Engineer: The target is the protein component of ribonuclease P from Ligilactobacillus salivarius, and the binder is an antibody Fv.

The target sequence is: MRKSYRVKKEAEFQTVFTQGQSCANRQFVVYMLEKPDQKHFRVGISVGKKIGNAVARNWVKRRIRQSLTELKPQLKQDCDFLVIARPTVAYMSMAEVKEHLKHVLKLAKVLGE

The starting design is: VH: QVQLQESGPGLVKPSETLSLTCTVSGFLDSLDDYHWVRQAPGKGLEWLGVIINFGLPFYNTPFTSRLTISVDTSKNQFSLKLSSVTAADTAVYYCARQPPDEGLHWGQGTLVTVSS VL: EIVLTQSPDFQSVTPKEKVTITCRASQSVSKYLHWYQQKPDQSPKLLIKHASTLESGIPSRFSGSGSGTDFTLTINSLEAEDAATYYCQQGYDLRYTFGQGTKLEIK

The predicted pose of the binder on its target:
Amino acid sequence: MRKSYRVKKEAEFQTVFTQGQSCANRQFVVYMLEKPDQKHFRVGISVGKKIGNAVARNWVKRRIRQSLTELKPQLKQDCDFLVIARPTVAYMSMAEVKEHLKHVLKLAKVLGE
Amino acid sequence: QVQLQESGPGLVKPSETLSLTCTVSGFLDSLDDYHWVRQAPGKGLEWLGVIINFGLPFYNTPFTSRLTISVDTSKNQFSLKLSSVTAADTAVYYCARQPPDEGLHWGQGTLVTVSS
Amino acid sequence: EIVLTQSPDFQSVTPKEKVTITCRASQSVSKYLHWYQQKPDQSPKLLIKHASTLESGIPSRFSGSGSGTDFTLTINSLEAEDAATYYCQQGYDLRYTFGQGTKLEIK
């Protein structure tokens, strides 16, 4: 995922978190904020300390990023969204991470049908 | 072992607010999800909602306008408020805890009757 | 909304017989299907999590199988104490749903 597709600034994270619409499944919480004039999406990924140590958290982040890269052609372009990993993600394979991310992104209307 | 106990009035008048509290032995764990489920007499189980991360609630669609789930971490409690009740809201109400990668672990249930 | 449809609604069974209860989901729930047993005047009790994982303390005569949309709970040799109502529940969507229940009675 190119860096232009990432929510980099703390203030931008907080804007999506506070103003966005929330959706969740067992594995993820997603906040989505529509950005009508934006040409492509931006995504922020958060993996909390309760998931595990730095190695475990980076493993989860990489699987989320890989899943988003594979889903990229299908994602809503005029939005910023946050993907927040919930503790159950630490128990999952790459295929499971992608499946549940796809599911919650559909709920959040970030992934098309 | 974490134990759950529902408490609140057993009788509520129509149009009023049903209010229940679930007390969790030990601590409310931020890793866990906390649910409310009900069962009308002779009927099946109906999921009402959940609160996650100590403040983010998700409600079953028919209840989104009437239901509030909240947490008081200082008392190790989470609560349900259901407004504008009718006889159709008469049920046994269960609280439930869900640790990561688990199913639901249920409280004992409390019967709430909605009647004049 | 993910709708779960159980079959049968009711079954009268003889002890020692094999009992099969099915649960069909309106869309895939992957492995995230749980089974509960509820005896009269009691809270539901978790039997099986994630389609096939037996909860600690549950007798080995209970088993579960399936993935996606079609799931089965099996009691291989029914005991009298197994007279209860059984519910499936999907944990795939955070807005959980239950099947309508299957009541088992002993002849």
């Amino acid at each position: 995922m190119r860096k232009s597709y990432r929510v980099k600034k703390e203030a931008e994270f907080q804007t999506v978190f506070t103003q966005g619409q929330s959706c969740a499944n067992r594995q993820f919480v997603v906040y989505m904020l529509e950005k009508p004039d934006q040409k492509h999406f931006r995504v922020g990924i958060s993996v909390g300390k309760k998931i595990g140590n730095a190695v475990a958290r980076n493993w989860v982040k990489r699987r989320i990023r890989q899943s988003l890269t594979e889903l990229k052609p299908q994602l809503k372009q005029d939005c910023d969204f946050l993907v927040i990993a919930r503790p159950t993600v630490a128990y999952m394979s790459m295929a499971e991470v992608k499946e549940h991310l796809k599911h919650v992104l559909k709920l959040a209307k970030v992934l098309g049908e | 072992q974490v134990q759950l106990q529902e408490s609140g009035p057993g009788l509520v008048k129509p149009s009023e607010t049903l209010s229940l509290t679930c007390t969790v032995s030990g601590f409310l764990d931020s890793l866990d999800d906390y649910h409310w489920v009900r069962q009308a007499p002779g009927k099946g189980l109906e999921w009402l909602g959940v609160i996650i991360n100590f403040g983010l609630p998700f409600y079953n669609t028919p209840f989104t306008s009437r239901l509030t789930i909240s947490v008081d971490t200082s008392k190790n409690q989470f609560s349900l408020k259901l407004s504008s009740v009718t006889a159709a809201d008469t049920a046994v109400y269960y609280c439930a805890r869900q640790p990561p990668d688990e199913g639901l672990h249920w409280g004992q249930g409390t019967l709430v009757t909605v009647s004049s | 909304e993910i709708v779960l449809t159980q079959s049968p609604d009711f079954q009268s069974v003889t002890p020692k017989e094999k009992v099969t209860i099915t649960c069909r989901a309106s869309q895939s729930v992957s492995k995230y299907l749980h089974w509960y047993q509820q005896k009269p005047d009691q809270s539901p009790k978790l039997l099986i999590k994630h389609a096939s994982t037996l909860e600690s303390g549950i007798p080995s005569r209970f088993s579960g199988s399936g993935s996606g949309t079609d799931f089965t709970l099996t009691i291989n040799s029914l005991e009298a104490e197994d007279a209860a109502t059984y519910y499936c529940q999907q944990g795939y969507d955070l807005r959980y749903t239950f099947g309508q229940g299957t009541k088992l009675e002993i002849k």

Where is the site?

Analyst: It spans strand residues around target Ala24 and Val29, the loop residues Arg26 and Arg86, and helical positions including Lys50, Pro87, His100 and His103. Binder residues carry H: or L: for the heavy or light chain, numbered sequentially along each. All structures and outcomes here are computed predictions, plausible but unverified by measurement.

Engineer: What does L:Tyr32Leu, in CDR-L1, do?

Analyst: Predicted binding is improved, making this the best design so far. The tyrosine rests against target His100 and hydrogen-bonds to it, whereas leucine only grazes target Gln27 and His100. Losing those interactions doesn't explain the gain.

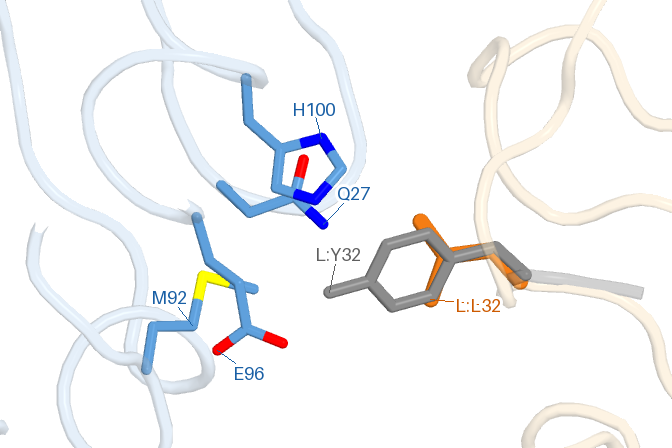
L:Tyr32Leu near target Gln27 and His100, with the old side chain gray, the new one orange and target residues blue. In every panel, a dashed line is a polar contact in that particular model; a bond that most other predictions lack is treated as absent in the text.

Engineer: How about H:Leu31Val, L:Ser30Lys and L:Asp93Gln together?

Analyst: Predicted affinity decreases sharply, so they are dropped. H:Leu31 lies against target Lys50 and Pro87, while L:Ser30 skims target Glu99 and His100, and L:Asp93 skims target His103. The candidate can't be placed reliably, so the contacts offer no explanation and no single swap can be blamed.

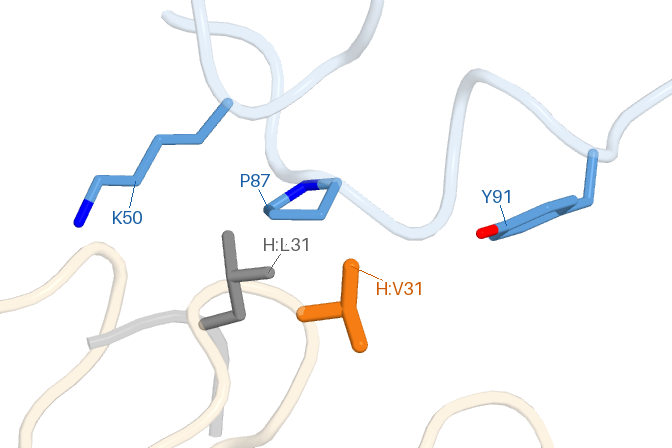
H:Leu31Val beside target Lys50, Pro87 and Tyr91.

Engineer: And H:Gly55Arg with H:Phe58Tyr, both in CDR-H2?

Analyst: That candidate comes out ahead in the prediction, and both swaps carry forward. H:Phe58 sits against target Cys23 and Ala24, but the tyrosine holds no stable contact here, and neither does glycine or arginine at H:55. Both swaps add hydrogen-bonding groups, yet this model shows no partner to account for the gain.

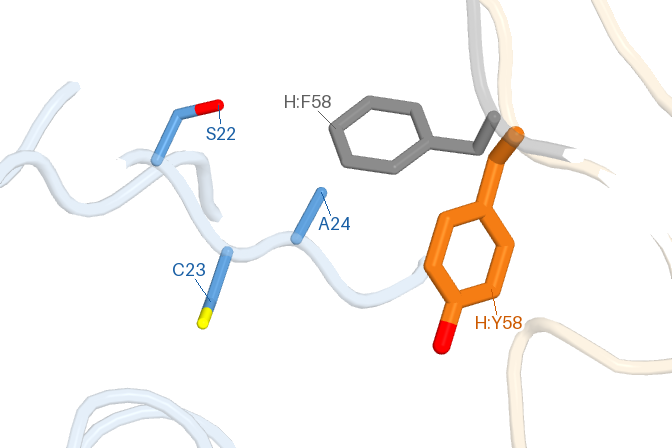
H:Phe58Tyr with target Ser22, Cys23 and Ala24.

Engineer: What happens with H:Ser30Met, H:Asp101Asn and L:Ser30Asn?

Analyst: Predicted binding is greatly reduced, and none is kept. H:Ser30 hydrogen-bonds to target Lys50, H:Asp101 leans on target Tyr91, and L:Ser30 brushes target Glu99. Methionine lacks serine's hydroxyl, which could matter, but the new contacts are too uncertain to read.

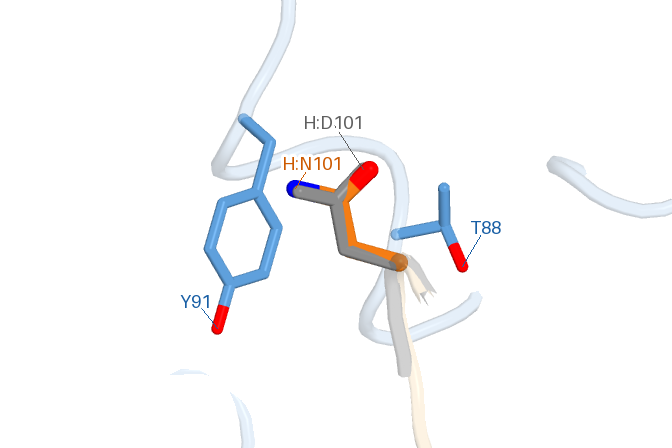
H:Asp101Asn overlaid on the earlier pose, near target Thr88 and Tyr91.

Engineer: What about H:Pro99Glu, H:Asp101Gly and L:Tyr96Leu?

Analyst: They come out far behind in the prediction and are discarded. Beforehand, the H:Pro99 backbone hydrogen-bonds to target Arg26, which L:Tyr96 also grazes, and H:Asp101 meets target Tyr91. No dependable arrangement emerges afterward. Removing a proline while adding a glycine may loosen CDR-H3.

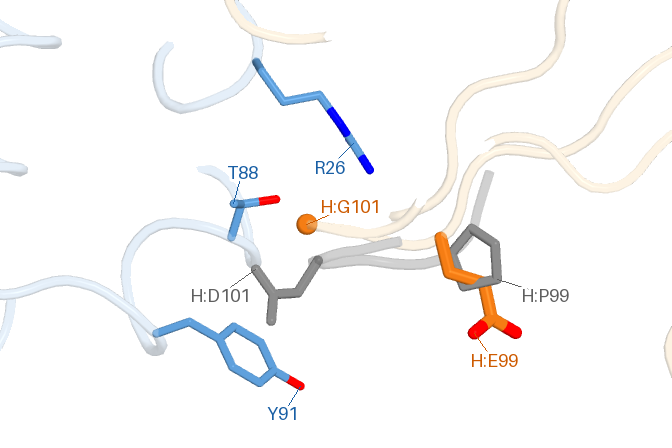
H:Asp101Gly and H:Pro99Glu overlaid on the earlier pose, with target Arg26, Thr88 and Tyr91.

Engineer: And H:Ile52Trp, in CDR-H2?

Analyst: Predicted affinity decreases steeply, so isoleucine stays. It fits against target Arg86, and with tryptophan the model finds no convincing placement. The likely reading is that the large double ring doesn't fit that space.

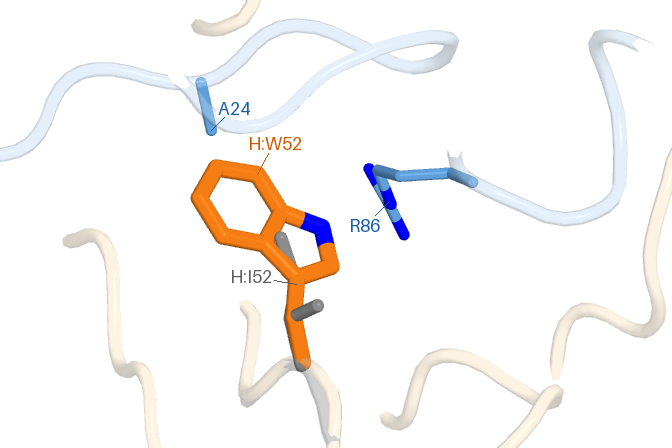
H:Ile52Trp overlaid on the earlier pose, beside target Ala24 and Arg86.

Engineer: What does H:Leu31Asp do in CDR-H1?

Analyst: It falls far behind in the prediction and is set aside. Leucine touches target Lys50 and Pro87. Aspartate stays against Lys50 and forms a salt bridge with it, as H:Asp29 now does too, but loses Pro87. The added charge pairs may not make up for that lost nonpolar contact.

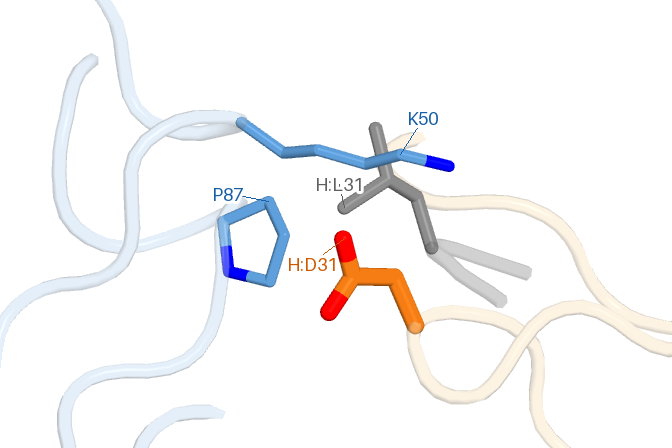
H:Leu31Asp with target Lys50 and Pro87.

Engineer: How does H:Ile52Gln fare with L:Tyr96Asp?

Analyst: Predicted binding is much reduced, and the best design so far stands. The original residues touch target Arg86 and, faintly, Arg26, respectively; where their replacements sit is unclear. Compact nonpolar contact may suit H:52 better than a flexible amide, though the new charge in CDR-L3 could also be responsible.

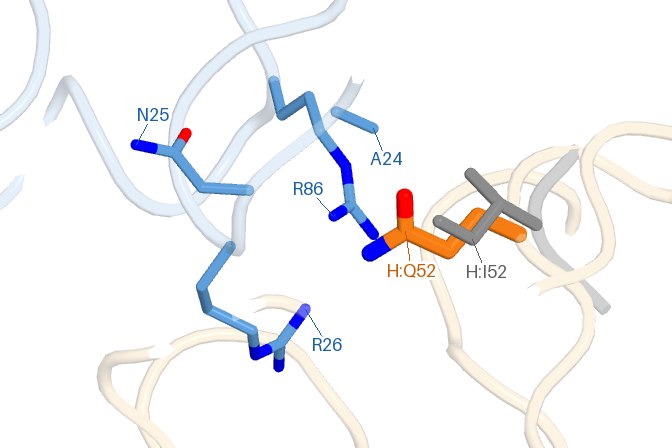
H:Ile52Gln overlaid on the earlier pose, near target Ala24, Arg26 and Arg86.

Engineer: What about H:Leu31Asp with H:Asn53Asp?

Analyst: Predicted affinity increases, and both swaps join the best design so far. Here H:Asp31 forms the salt bridge to target Lys50 while keeping leucine's contacts with both Lys50 and Pro87. Since H:Leu31Asp alone loses on the same background, H:Asn53Asp makes the difference in this pair. Neither residue at H:53, in CDR-H2, touches the target consistently, so its effect may be indirect, through loop position or overall charge.

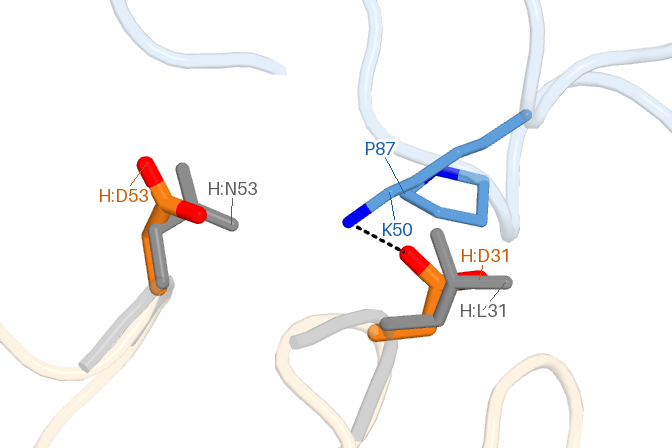
H:Leu31Asp and H:Asn53Asp, with target Lys50 and Pro87.

Engineer: And L:Leu32Tyr with L:Ser52Thr?

Analyst: Predicted binding is strongly reduced, so neither is adopted. The tyrosine regains its packing and hydrogen bond with target His100, which leucine only brushes, and H:Asp29 picks up a salt bridge to target Lys50. Position L:52, in CDR-L2, has no lasting contact either way. These contacts don't explain the loss.

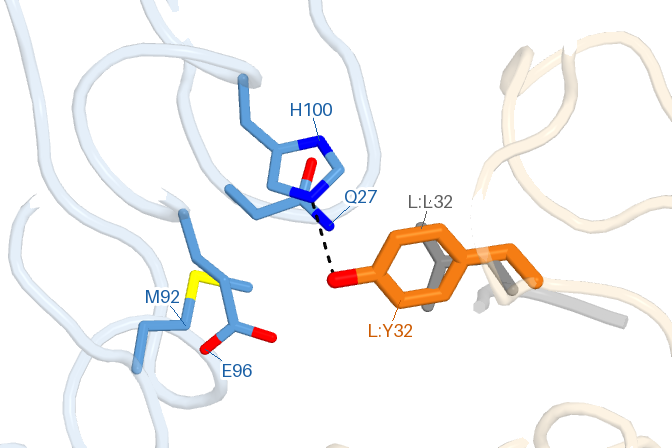
L:Leu32Tyr among target Gln27, Met92, Glu96 and His100.

Engineer: How does L:Leu94His, in CDR-L3, turn out?

Analyst: It comes out far behind in the prediction, and leucine remains. Leucine lies against target Ala24 and Asn25; histidine trades that for a hydrogen bond to the Ala24 backbone. Elsewhere, H:Tyr58 reaches target Cys23 and L:Asp93 settles against target His103, while H:Asp101 leaves target Tyr91. A polar bond may be a poor substitute for leucine's nonpolar fit.

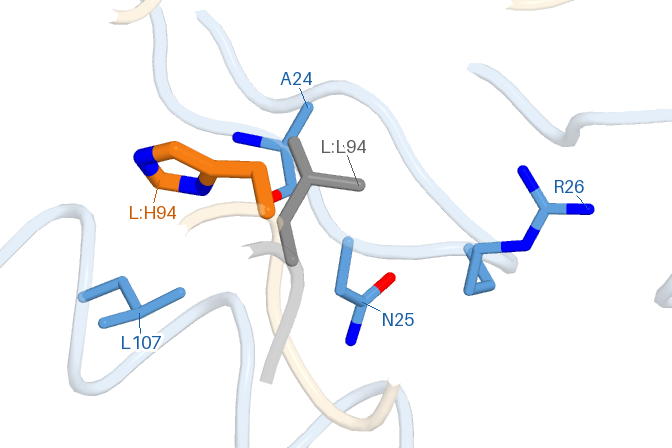
L:Leu94His near target Ala24, Asn25 and Arg26.

Engineer: What happens with H:Pro57Thr, H:Gly103Ile and L:Leu32Tyr?

Analyst: Predicted binding is improved, and all three carry forward. L:Tyr32 again replaces leucine's glancing touch with packing and a hydrogen bond at target His100. Neither H:57 in CDR-H2 nor H:103 in CDR-H3 holds a stable contact before or after, but H:Tyr58 gains target Cys23 and L:Leu94 loses target Asn25. The heavy-chain swaps may reshape their loops. The tyrosine appears in both winning and losing candidates, so it can't take the credit alone.

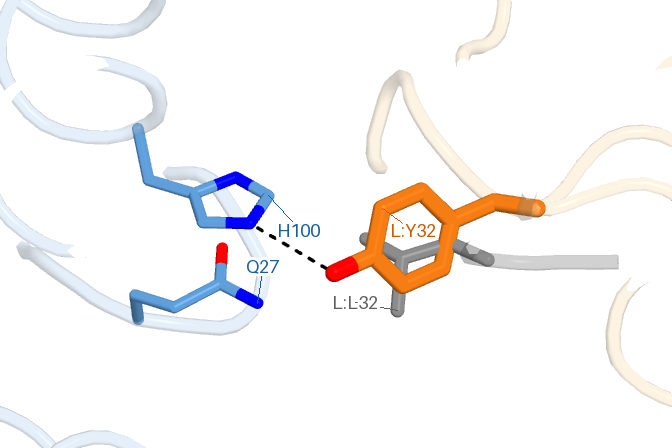
L:Leu32Tyr beside target Gln27 and His100.

Engineer: And H:Tyr58Phe?

Analyst: Predicted binding is essentially unchanged, so tyrosine stays. Both rings rest on target Cys23 and Ala24, and only tyrosine, in this design, also hydrogen-bonds to target Ser22. That suggests the hydroxyl adds little here.

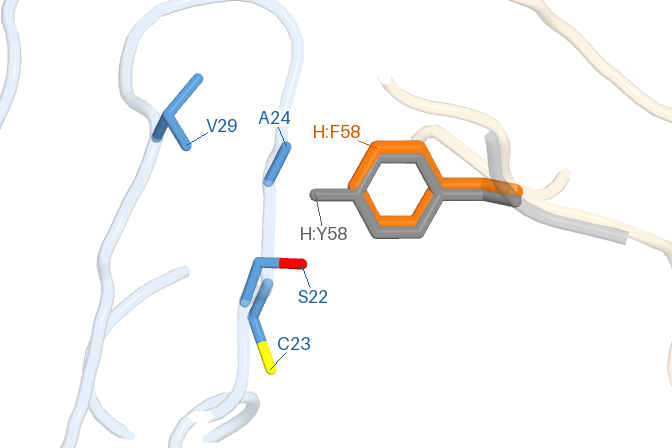
H:Tyr58Phe with target Ser22, Cys23, Ala24 and Val29.

Engineer: How about H:Ile52Phe, H:Gln98Asp and L:Asp93Asn?

Analyst: There is a large decrease in predicted affinity, and all are dropped. H:Ile52 meets target Arg86, H:Gln98 in CDR-H3 lies against target Arg26, and L:Asp93 grazes target His103. The new arrangement is uncertain. Phenylalanine may crowd H:52, as tryptophan seems to, but the swaps can't be separated.

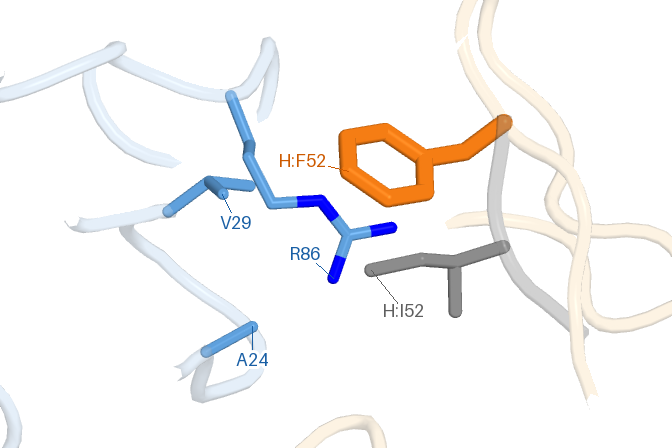
H:Ile52Phe near target Ala24, Val29 and Arg86.

Engineer: What does H:Tyr58Phe do alongside L:Asp93Ser?

Analyst: The pair comes out behind in the prediction and isn't kept. Phenylalanine again retains target Cys23 and Ala24 while losing the bond to Ser22. That swap is neutral alone, which points to L:Asp93Ser. Aspartate and serine both merely brush target His103, so the contacts don't explain it; the lost negative charge might.

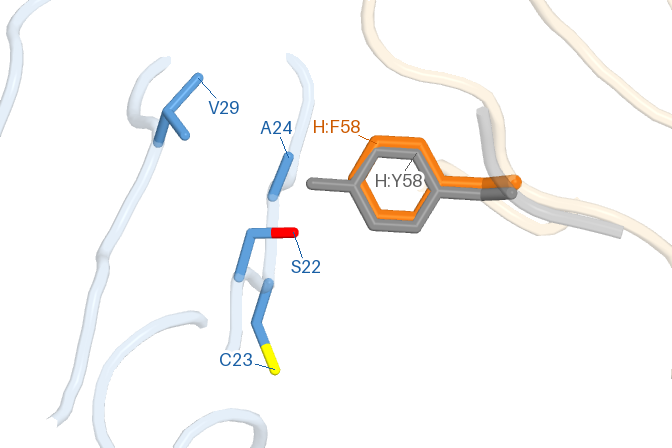
H:Tyr58Phe beside target Ser22, Cys23 and Ala24.

Engineer: And H:Asp33Ser with L:Leu94Phe?

Analyst: Predicted binding is heavily reduced, and both are discarded. H:Asp33, in CDR-H1, forms salt bridges with target Arg26 and Arg86, and serine holds neither. Phenylalanine keeps leucine's contacts with target Ala24 and Arg26 and adds Asn25. The binder also shifts, parting H:Asp31 from target Pro87, H:Ile52 from target Arg86 and H:Leu56 from target Val29. Losing the charged anchor is a plausible cause, though the bulkier ring could contribute.

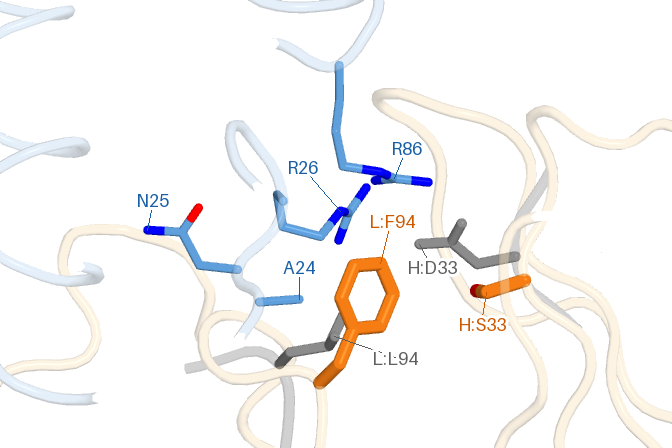
L:Leu94Phe and H:Asp33Ser with target Ala24, Asn25, Arg26 and Arg86.

Engineer: Which design is best overall?

Analyst: The candidate that adds H:Pro57Thr, H:Gly103Ile and L:Leu32Tyr: VH: QVQLQESGPGLVKPSETLSLTCTVSGFLDSDDDYHWVRQAPGKGLEWLGVIIDFRLTYYNTPFTSRLTISVDTSKNQFSLKLSSVTAADTAVYYCARQPPDEILHWGQGTLVTVSS VL: EIVLTQSPDFQSVTPKEKVTITCRASQSVSKYLHWYQQKPDQSPKLLIKHASTLESGIPSRFSGSGSGTDFTLTINSLEAEDAATYYCQQGYDLRYTFGQGTKLEIK

It comes out far ahead of the start in the prediction, with a confidently modelled interface. It also carries H:Leu31Asp, H:Asn53Asp, H:Gly55Arg and H:Phe58Tyr, and its light chain is back to the starting sequence. In this model, H:Arg55 lies against target Phe17 and hydrogen-bonds to target Tyr31.

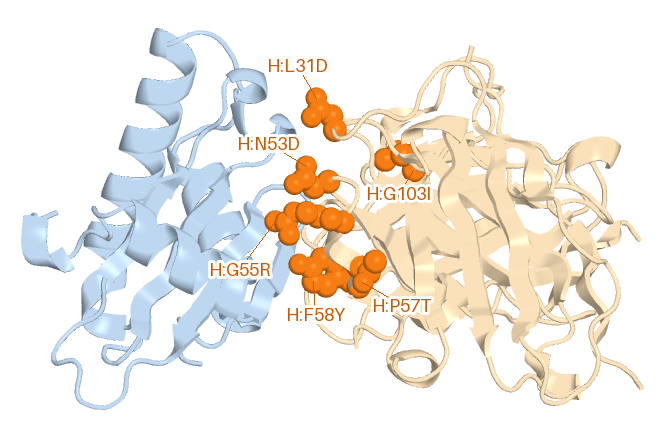
The whole final complex, with the target pale blue, the binder pale orange and side chains that differ from the start as orange spheres.

Engineer: So what does this target want from a binder?

Analyst: The predictions favor acidic and polar partners for its basic residues: H:Asp33 for target Arg26 and Arg86, and H:Ser30 and H:Asp31 for target Lys50. Aspartate at H:31 is favored only alongside H:Asp53, where contact with target Pro87 survives. H:Gln98, H:Pro99 and H:Pro100 further cover target Arg26 and Pro87.

Around those, they favor medium-sized nonpolar side chains, H:Ile52 at target Arg86 and L:Leu94 at target Ala24, with H:Leu56 resting on target Val29. Either phenylalanine or tyrosine serves at H:58. L:Tyr32 and L:Tyr92 meet the target's histidines, though the preference at L:32 seems to depend on context.

They disfavor a bulky ring at H:52, histidine at L:94, and the combinations that remove H:Asp33, H:Pro99 or L:Asp93. An extra hydrogen bond or salt bridge doesn't ensure better predicted binding, especially when it costs existing packing.